Engineer: The target is a cysteine hydrolase family protein from Listeria, with this sequence: MANHALLVIDIQNDYFSGGRHPLEKPEAALSQSLREIDQALKKNEPVIIIQHIHAINGPFFRLGTLGAANHPLIEAVATKMGTIIYLTKSKRNSFVDTDLATILESRHIQTLTLCGMKSDWCITDTSLAALKKGYQVKVVKAACTSLSEDIHNQAIQNLAAHGVQIC

The starting binder is a nanobody: EVQLVESGGGLVQPGGSLRLSCAASGSISGINVMAWYRQAPGKGRELVAGITDAGRTFYADSVKGRFTISRDNAKNTLYLQMNSLRPEDTAVYYCAFDRFDLRTYEVSYYWGQGTLVTVSS

The two are predicted to dock like this:
């Protein structure tokens, strides 16, 4: 029973040019995340697209704004094939106040692969929570980013030190 | 492969309208997202509106209800109807097409040269 799921975390317009919280080279992380989505869909593995939503007065990802919407290429690619699940969250840890754990358990998922943003925030918090819940956790380094390359690299080192497999 | 040419920019008074066009030199088959960006003086380039290959549209909050994106696949042309224009809409407007190649996993970005829109009395 080798069951894998891909978590695509917070690839949303506010992290791109013209958004409220632009990141370092978000287009490279996007391209690699699209690759992971296509490969997971070809293997008929679940793809869970997670969207962070803040309140209307939050710093970014404000409810109802274009900045909070998923990047258009994520939407264009993900809607072409059949095992896509959409979740919204309001905390850094994707398990908090979401159906994520229930979805993973019902599908007998044992291994999670993570891509998306930010390496040191939602990627880190979700990865560590998943390890604590007993999942094997993989993070695709090239499919993640943060505010700078240094912040990203430090987050990856921290994840590896906690037992996350870096791909 | 695809060349994009914008037209329809110009000087307009506040409250006026303009229609921007973006003509593609080749087939738009395989293009995943067609979008308009703008860049005001001293600011970064921002997404204004877009349409996916499935036909879903999206708009920046600042233009919702005033701007309408559309396309004509027979003419390989993307349009932006801009109504109720304001001085803050003054910018160079760029057409952009994005393609994700399923064989190479590369994203191709095609950009036009831009068309200037000036909204002033």

How does it sit?

Analyst: Every structure and outcome here comes from computational prediction, not from measurement. Numbering is sequential along each chain, with no antibody scheme.

The binder's CDR3 lies across a mostly helical surface. Its Phe100 rests on target Leu34 and Val77, its Asp98 and Val107 meet target Leu73, and its Tyr105 reaches target Arg35, Asp38 and Lys42. From CDR1, Val33 covers target Pro72 and Leu73. In CDR2, Phe58 touches target Pro72 and Asp53 forms a salt bridge with target Lys80.

Engineer: The first step combines F100P and V107I in CDR3. What happens?

Analyst: Predicted affinity is much lower. Phe100 lay against target Leu34 and Val77, and Val107 against target Ser31 and Leu73, but the variant cannot be placed reliably. Proline removes the aromatic ring and constrains the backbone, a plausible cause, though the two mutations are not separated. The starting design remains the template, the best design so far, on which each step builds.

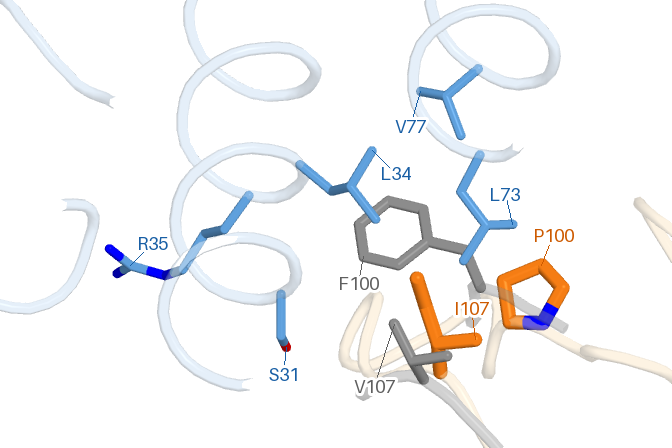
F100P and V107I are laid onto the template's pose near target Ser31, Leu34, Leu73 and Val77, with old side chains gray, new ones orange and target residues blue. Dashes in these pictures mark polar contacts in a single prediction; some don't hold up in repeat predictions, and the text doesn't count them.

Engineer: What about Y105N, also in CDR3?

Analyst: It is computed to be strongly unfavorable. The tyrosine leaned on target Arg35 and Asp38 and hydrogen-bonded to Asp38 and Lys42. No dependable pose emerges with asparagine, which is probably too short to supply that combination of surface and polar reach.

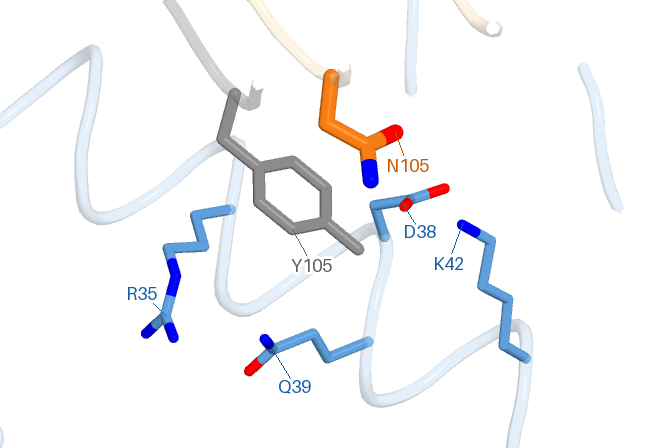
Y105N is overlaid on the template's pose beside target Arg35, Asp38 and Lys42.

Engineer: And R103S with V107L, in the same loop?

Analyst: Predicted affinity is higher, and this becomes the template. Position 103 has no consistent target contact before or after. Leu107 keeps target Ser31 and Leu73 and adds Leu30, while binder Phe100 trades target Val77 for Ser31. The longer hydrophobic side chain may fill the space better, but R103S could also contribute.

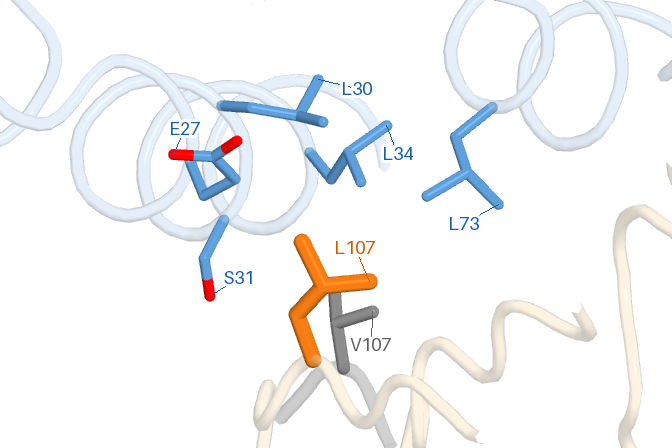
V107L is shown among target Glu27, Leu30, Ser31, Leu34 and Leu73.

Engineer: How do L102Y and Y105R fare together in CDR3?

Analyst: The pair is computed to be highly unfavorable. Both original residues touched target Asp38, with Tyr105 hydrogen-bonding to it, and the variant has no trustworthy placement. Arginine could pair with that aspartate, but would also bring positive charge near target Arg35 and Lys42. The extra bulk at binder position 102 may matter too.

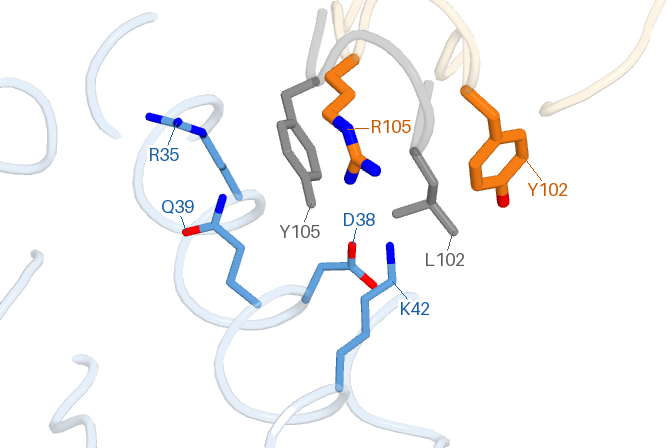
L102Y and Y105R are laid onto the template's pose by target Arg35, Asp38 and Lys42.

Engineer: What comes of D53M in CDR2 with L107E in CDR3?

Analyst: Far lower predicted affinity, with an uncertain pose. In this template Asp53 only grazes target Ala76, whereas Leu107 sits against target Leu30, Ser31 and Leu73. Burying a charge between two leucines seems the likelier problem, although neither mutation is isolated.

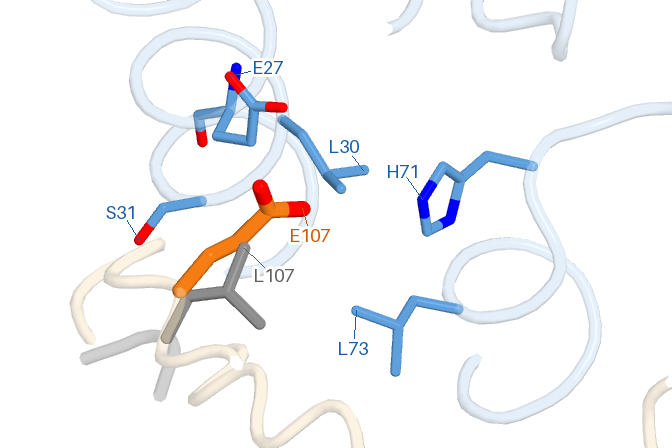
L107E is superimposed on the template's pose near target Glu27, Leu30 and Leu73.

Engineer: Next is N32T in CDR1 with F100W in CDR3.

Analyst: That is computed to be very unfavorable. Asn32 touched target Leu73, and Phe100 touched target Ser31 and Leu34. Tryptophan may be awkwardly large, or threonine may disturb CDR1, but without a reliable pose the contacts cannot settle it.

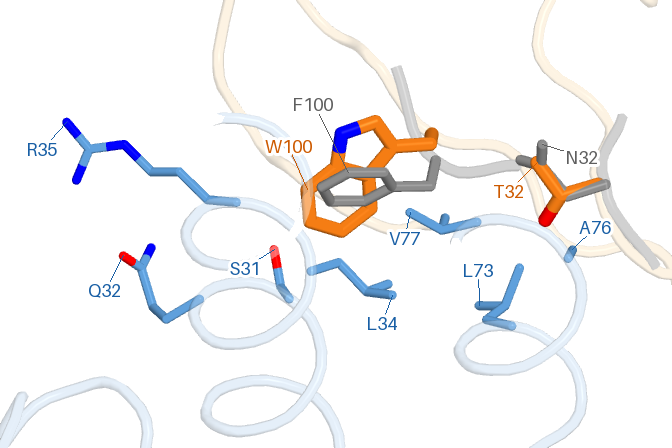
N32T and F100W are laid onto the template's pose near target Ser31, Leu34, Leu73 and Val77.

Engineer: What does D98L do, near the start of CDR3?

Analyst: It is computed to be favorable and joins the template. Both side chains contact target Leu73, but leucine offers a nonpolar partner and presumably avoids the cost of stripping water from a carboxylate. Binder Ile31 also gains target Ala76, Val77 and Lys80, while binder Asn32 and Phe58 lose target Leu73 and Leu66, respectively.

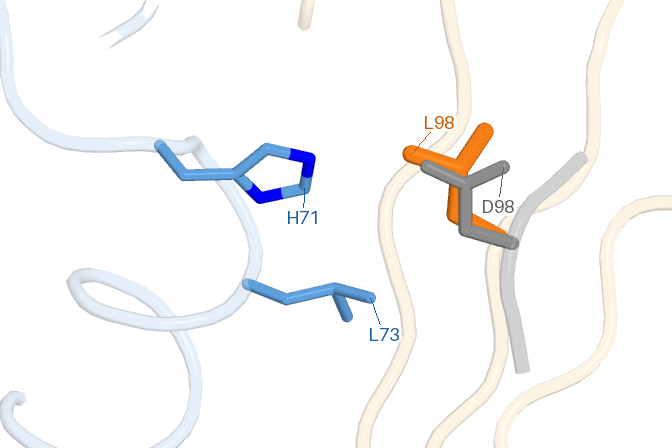
D98L is shown beside target His71 and Leu73.

Engineer: And I31F in CDR1?

Analyst: Predicted affinity is higher, so it is carried forward. Ile31 lay on target Ala76, Val77 and Lys80, yet Phe31 makes no lasting contact, so its own interactions do not explain the gain. Elsewhere, binder Asn32 picks up target Leu73 and Val77, and framework Arg45 gains a backbone hydrogen bond to target Ser17, while some other contacts disappear. The benefit may come indirectly, from how the nanobody settles.

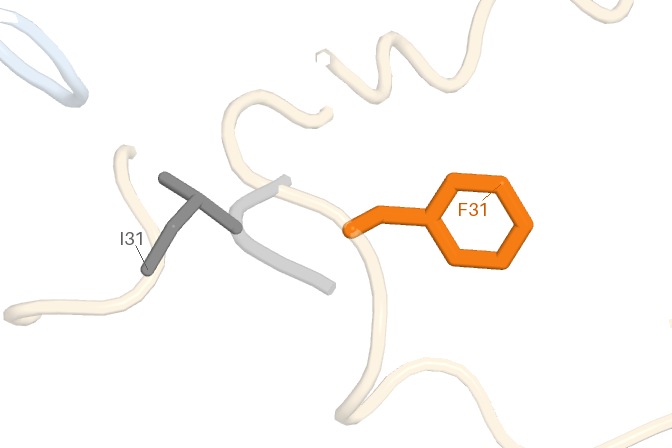
I31F is shown with the old binder laid onto the new pose and no target residue close enough to draw.

Engineer: What about V33D, in the same loop?

Analyst: Predicted affinity is far lower. Valine covered target Pro72 and Leu73, and the aspartate variant finds no convincing pose. Those nonpolar side chains offer a charge no partner, which likely explains the loss.

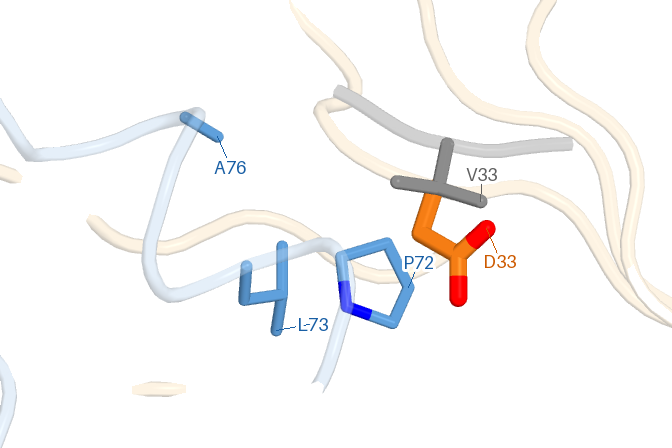
V33D is shown near target Pro72, Leu73 and Ala76.

Engineer: L107V restores the original CDR3 valine. What follows?

Analyst: Predicted affinity is about the same, and the template keeps leucine. Valine still meets target Leu30, Ser31 and Leu73, though it loses Glu27. Either aliphatic residue seems adequate here, which cautions against crediting the earlier gain to V107L alone.

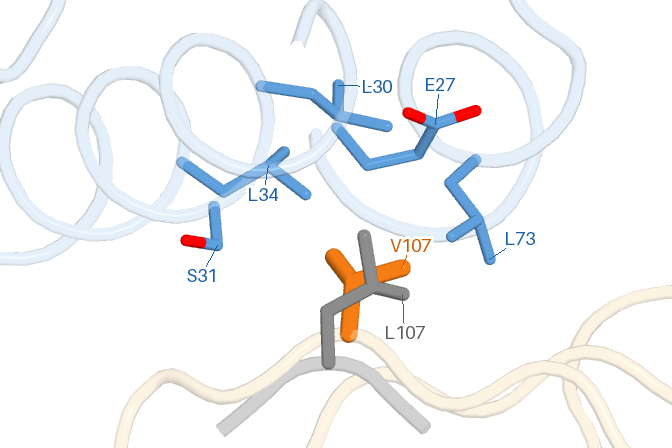
L107V is shown among target Glu27, Leu30, Ser31 and Leu73.

Engineer: And V33I in CDR1?

Analyst: It is computed to be roughly neutral, so valine stays. Isoleucine covers the same target Pro72 and Leu73, with contacts both gained and lost elsewhere. The site apparently tolerates a slightly larger nonpolar side chain.

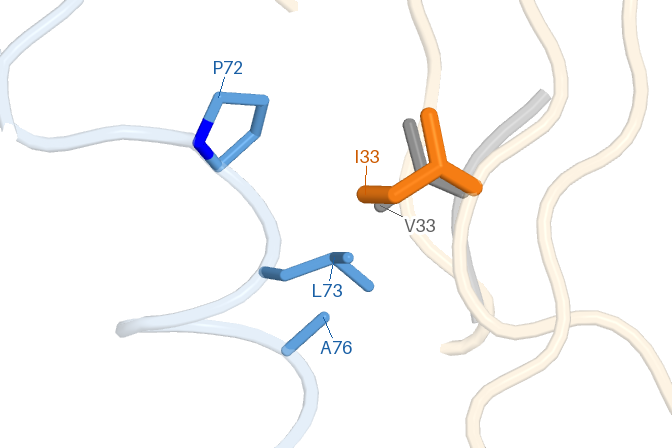
V33I is shown beside target Pro72, Leu73 and Ala76.

Engineer: How does F100H in CDR3 compare?

Analyst: It is computed to be strongly unfavorable. Phe100 now spans target Ser31, Leu34, Val77 and Met81, and histidine retains only Leu34. A smaller, more polar ring appears to suit this largely hydrophobic patch poorly.

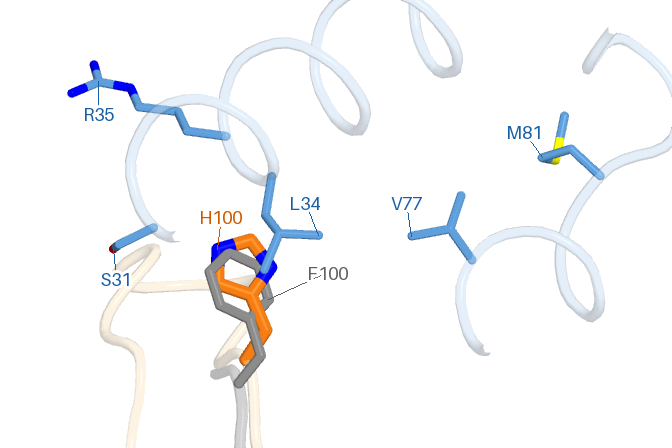
F100H is shown with target Ser31, Leu34, Val77 and Met81.

Engineer: What about N32Y in CDR1 with Y105K in CDR3?

Analyst: Predicted affinity is much lower. Tyr32 keeps target Val77 but exchanges Leu73 for Lys80. Lys105 still touches target Arg35 and replaces the tyrosine's hydrogen bond to target Asp38 with a salt bridge, but it also lies close to target Lys42. Repulsion and the missing ring may outweigh the new ion pair, though N32Y could share responsibility.

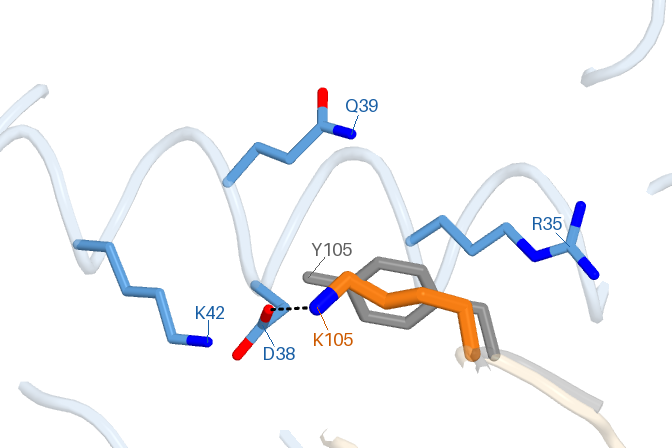
Y105K is shown beside target Arg35, Asp38 and Lys42.

Engineer: And F100W paired with L107V?

Analyst: The combination is computed to be unfavorable. Trp100 keeps target Leu34, Val77 and Met81, adds Arg35 and Asp38, and hydrogen-bonds to the target's Ser31 backbone. However, binder Tyr105 loses its hold on target Asp38. Val107 retains target Leu30, Ser31 and Leu73. Since L107V alone is neutral, tryptophan is the likelier cause, perhaps by crowding the tyrosine.

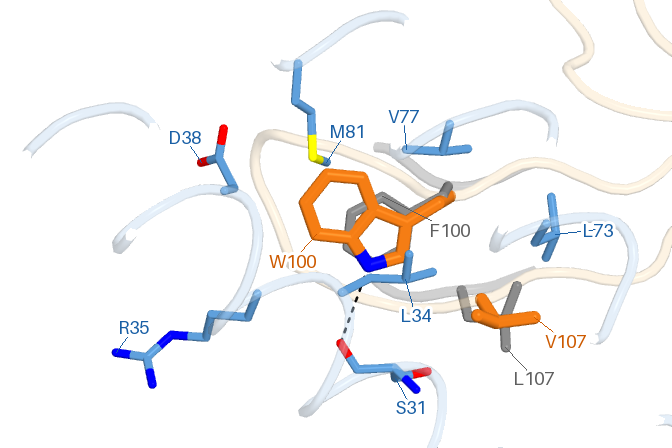
F100W and L107V are shown with target Ser31, Leu34, Arg35, Asp38 and Leu73.

Engineer: What does L102I do in CDR3?

Analyst: Predicted affinity is essentially unchanged, as is the template. Leucine touched target Met81, whereas isoleucine touches target Asp38, suggesting that neither contact is decisive.

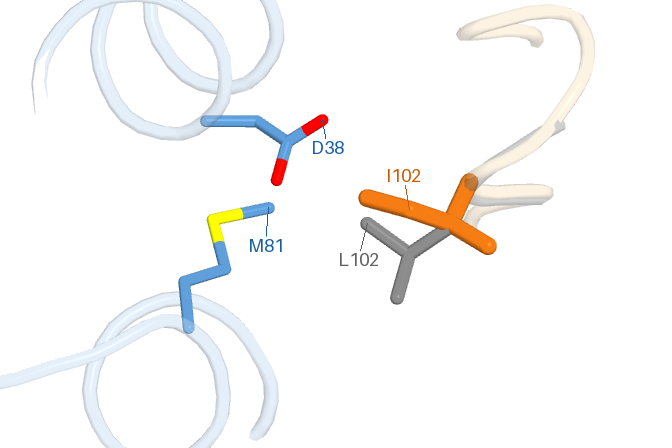
L102I is shown near target Asp38 and Met81.

Engineer: And F100S?

Analyst: That is computed to be highly unfavorable, and the binder's placement becomes uncertain. Small, polar serine presumably cannot cover target Leu34, Val77 and Met81 as the phenyl ring did.

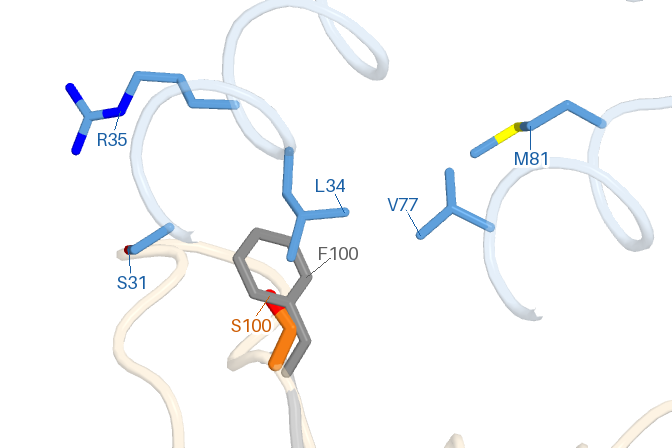
F100S is shown with target Ser31, Leu34, Val77 and Met81.

Engineer: How about L98F in CDR3?

Analyst: Predicted affinity is lower, so leucine stays. Phenylalanine still contacts target Leu73, but hydrogen bonds from binder Tyr109 to target His71 and from binder Arg45 to target Ser17 are lost. The bulkier ring may shift the surrounding interface.

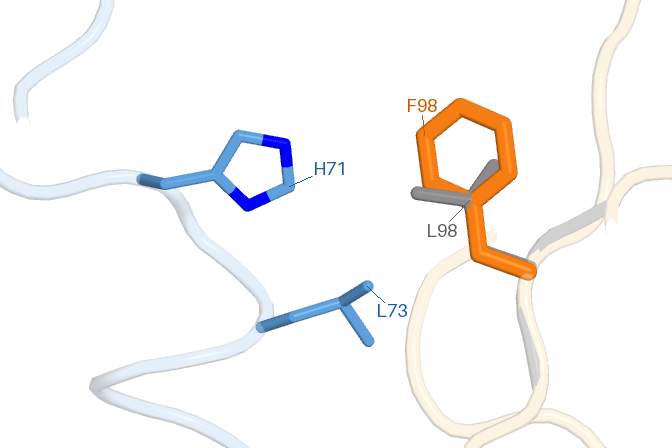
L98F is shown beside target His71 and Leu73.

Engineer: Which design comes out best overall?

Analyst: The one carrying I31F, D98L, R103S and V107L, with a confidently modelled interface and much higher predicted affinity than the start. Its sequence is: EVQLVESGGGLVQPGGSLRLSCAASGSISGFNVMAWYRQAPGKGRELVAGITDAGRTFYADSVKGRFTISRDNAKNTLYLQMNSLRPEDTAVYYCAFLRFDLSTYELSYYWGQGTLVTVSS

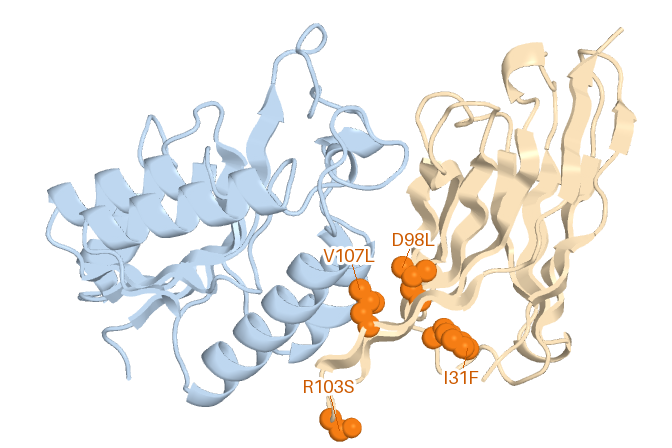
The whole final complex is shown with the target pale blue, the binder pale orange and the side chains changed by I31F, D98L, R103S and V107L as orange spheres.

Engineer: What does this target want from a binder?

Analyst: The predictions favor well-sized nonpolar side chains around target Leu73: valine or isoleucine at binder position 33, leucine at 98, and leucine or valine at 107. They favor binder Phe100 over target Leu34, Val77 and Met81, and binder Tyr105 against target Arg35 and Asp38, where it offers a ring and a hydrogen bond without a charge. Phenylalanine is preferred to isoleucine at binder position 31 for unclear reasons, and 102 accepts leucine or isoleucine.

They argue against aspartate at binder positions 33 and 98, smaller polar residues at 100, asparagine at 105 and phenylalanine at 98. On evidence from paired mutations only, they also discourage proline or tryptophan at 100, positive charge at 105 and glutamate at 107. An added contact or salt bridge does not by itself mean higher predicted affinity.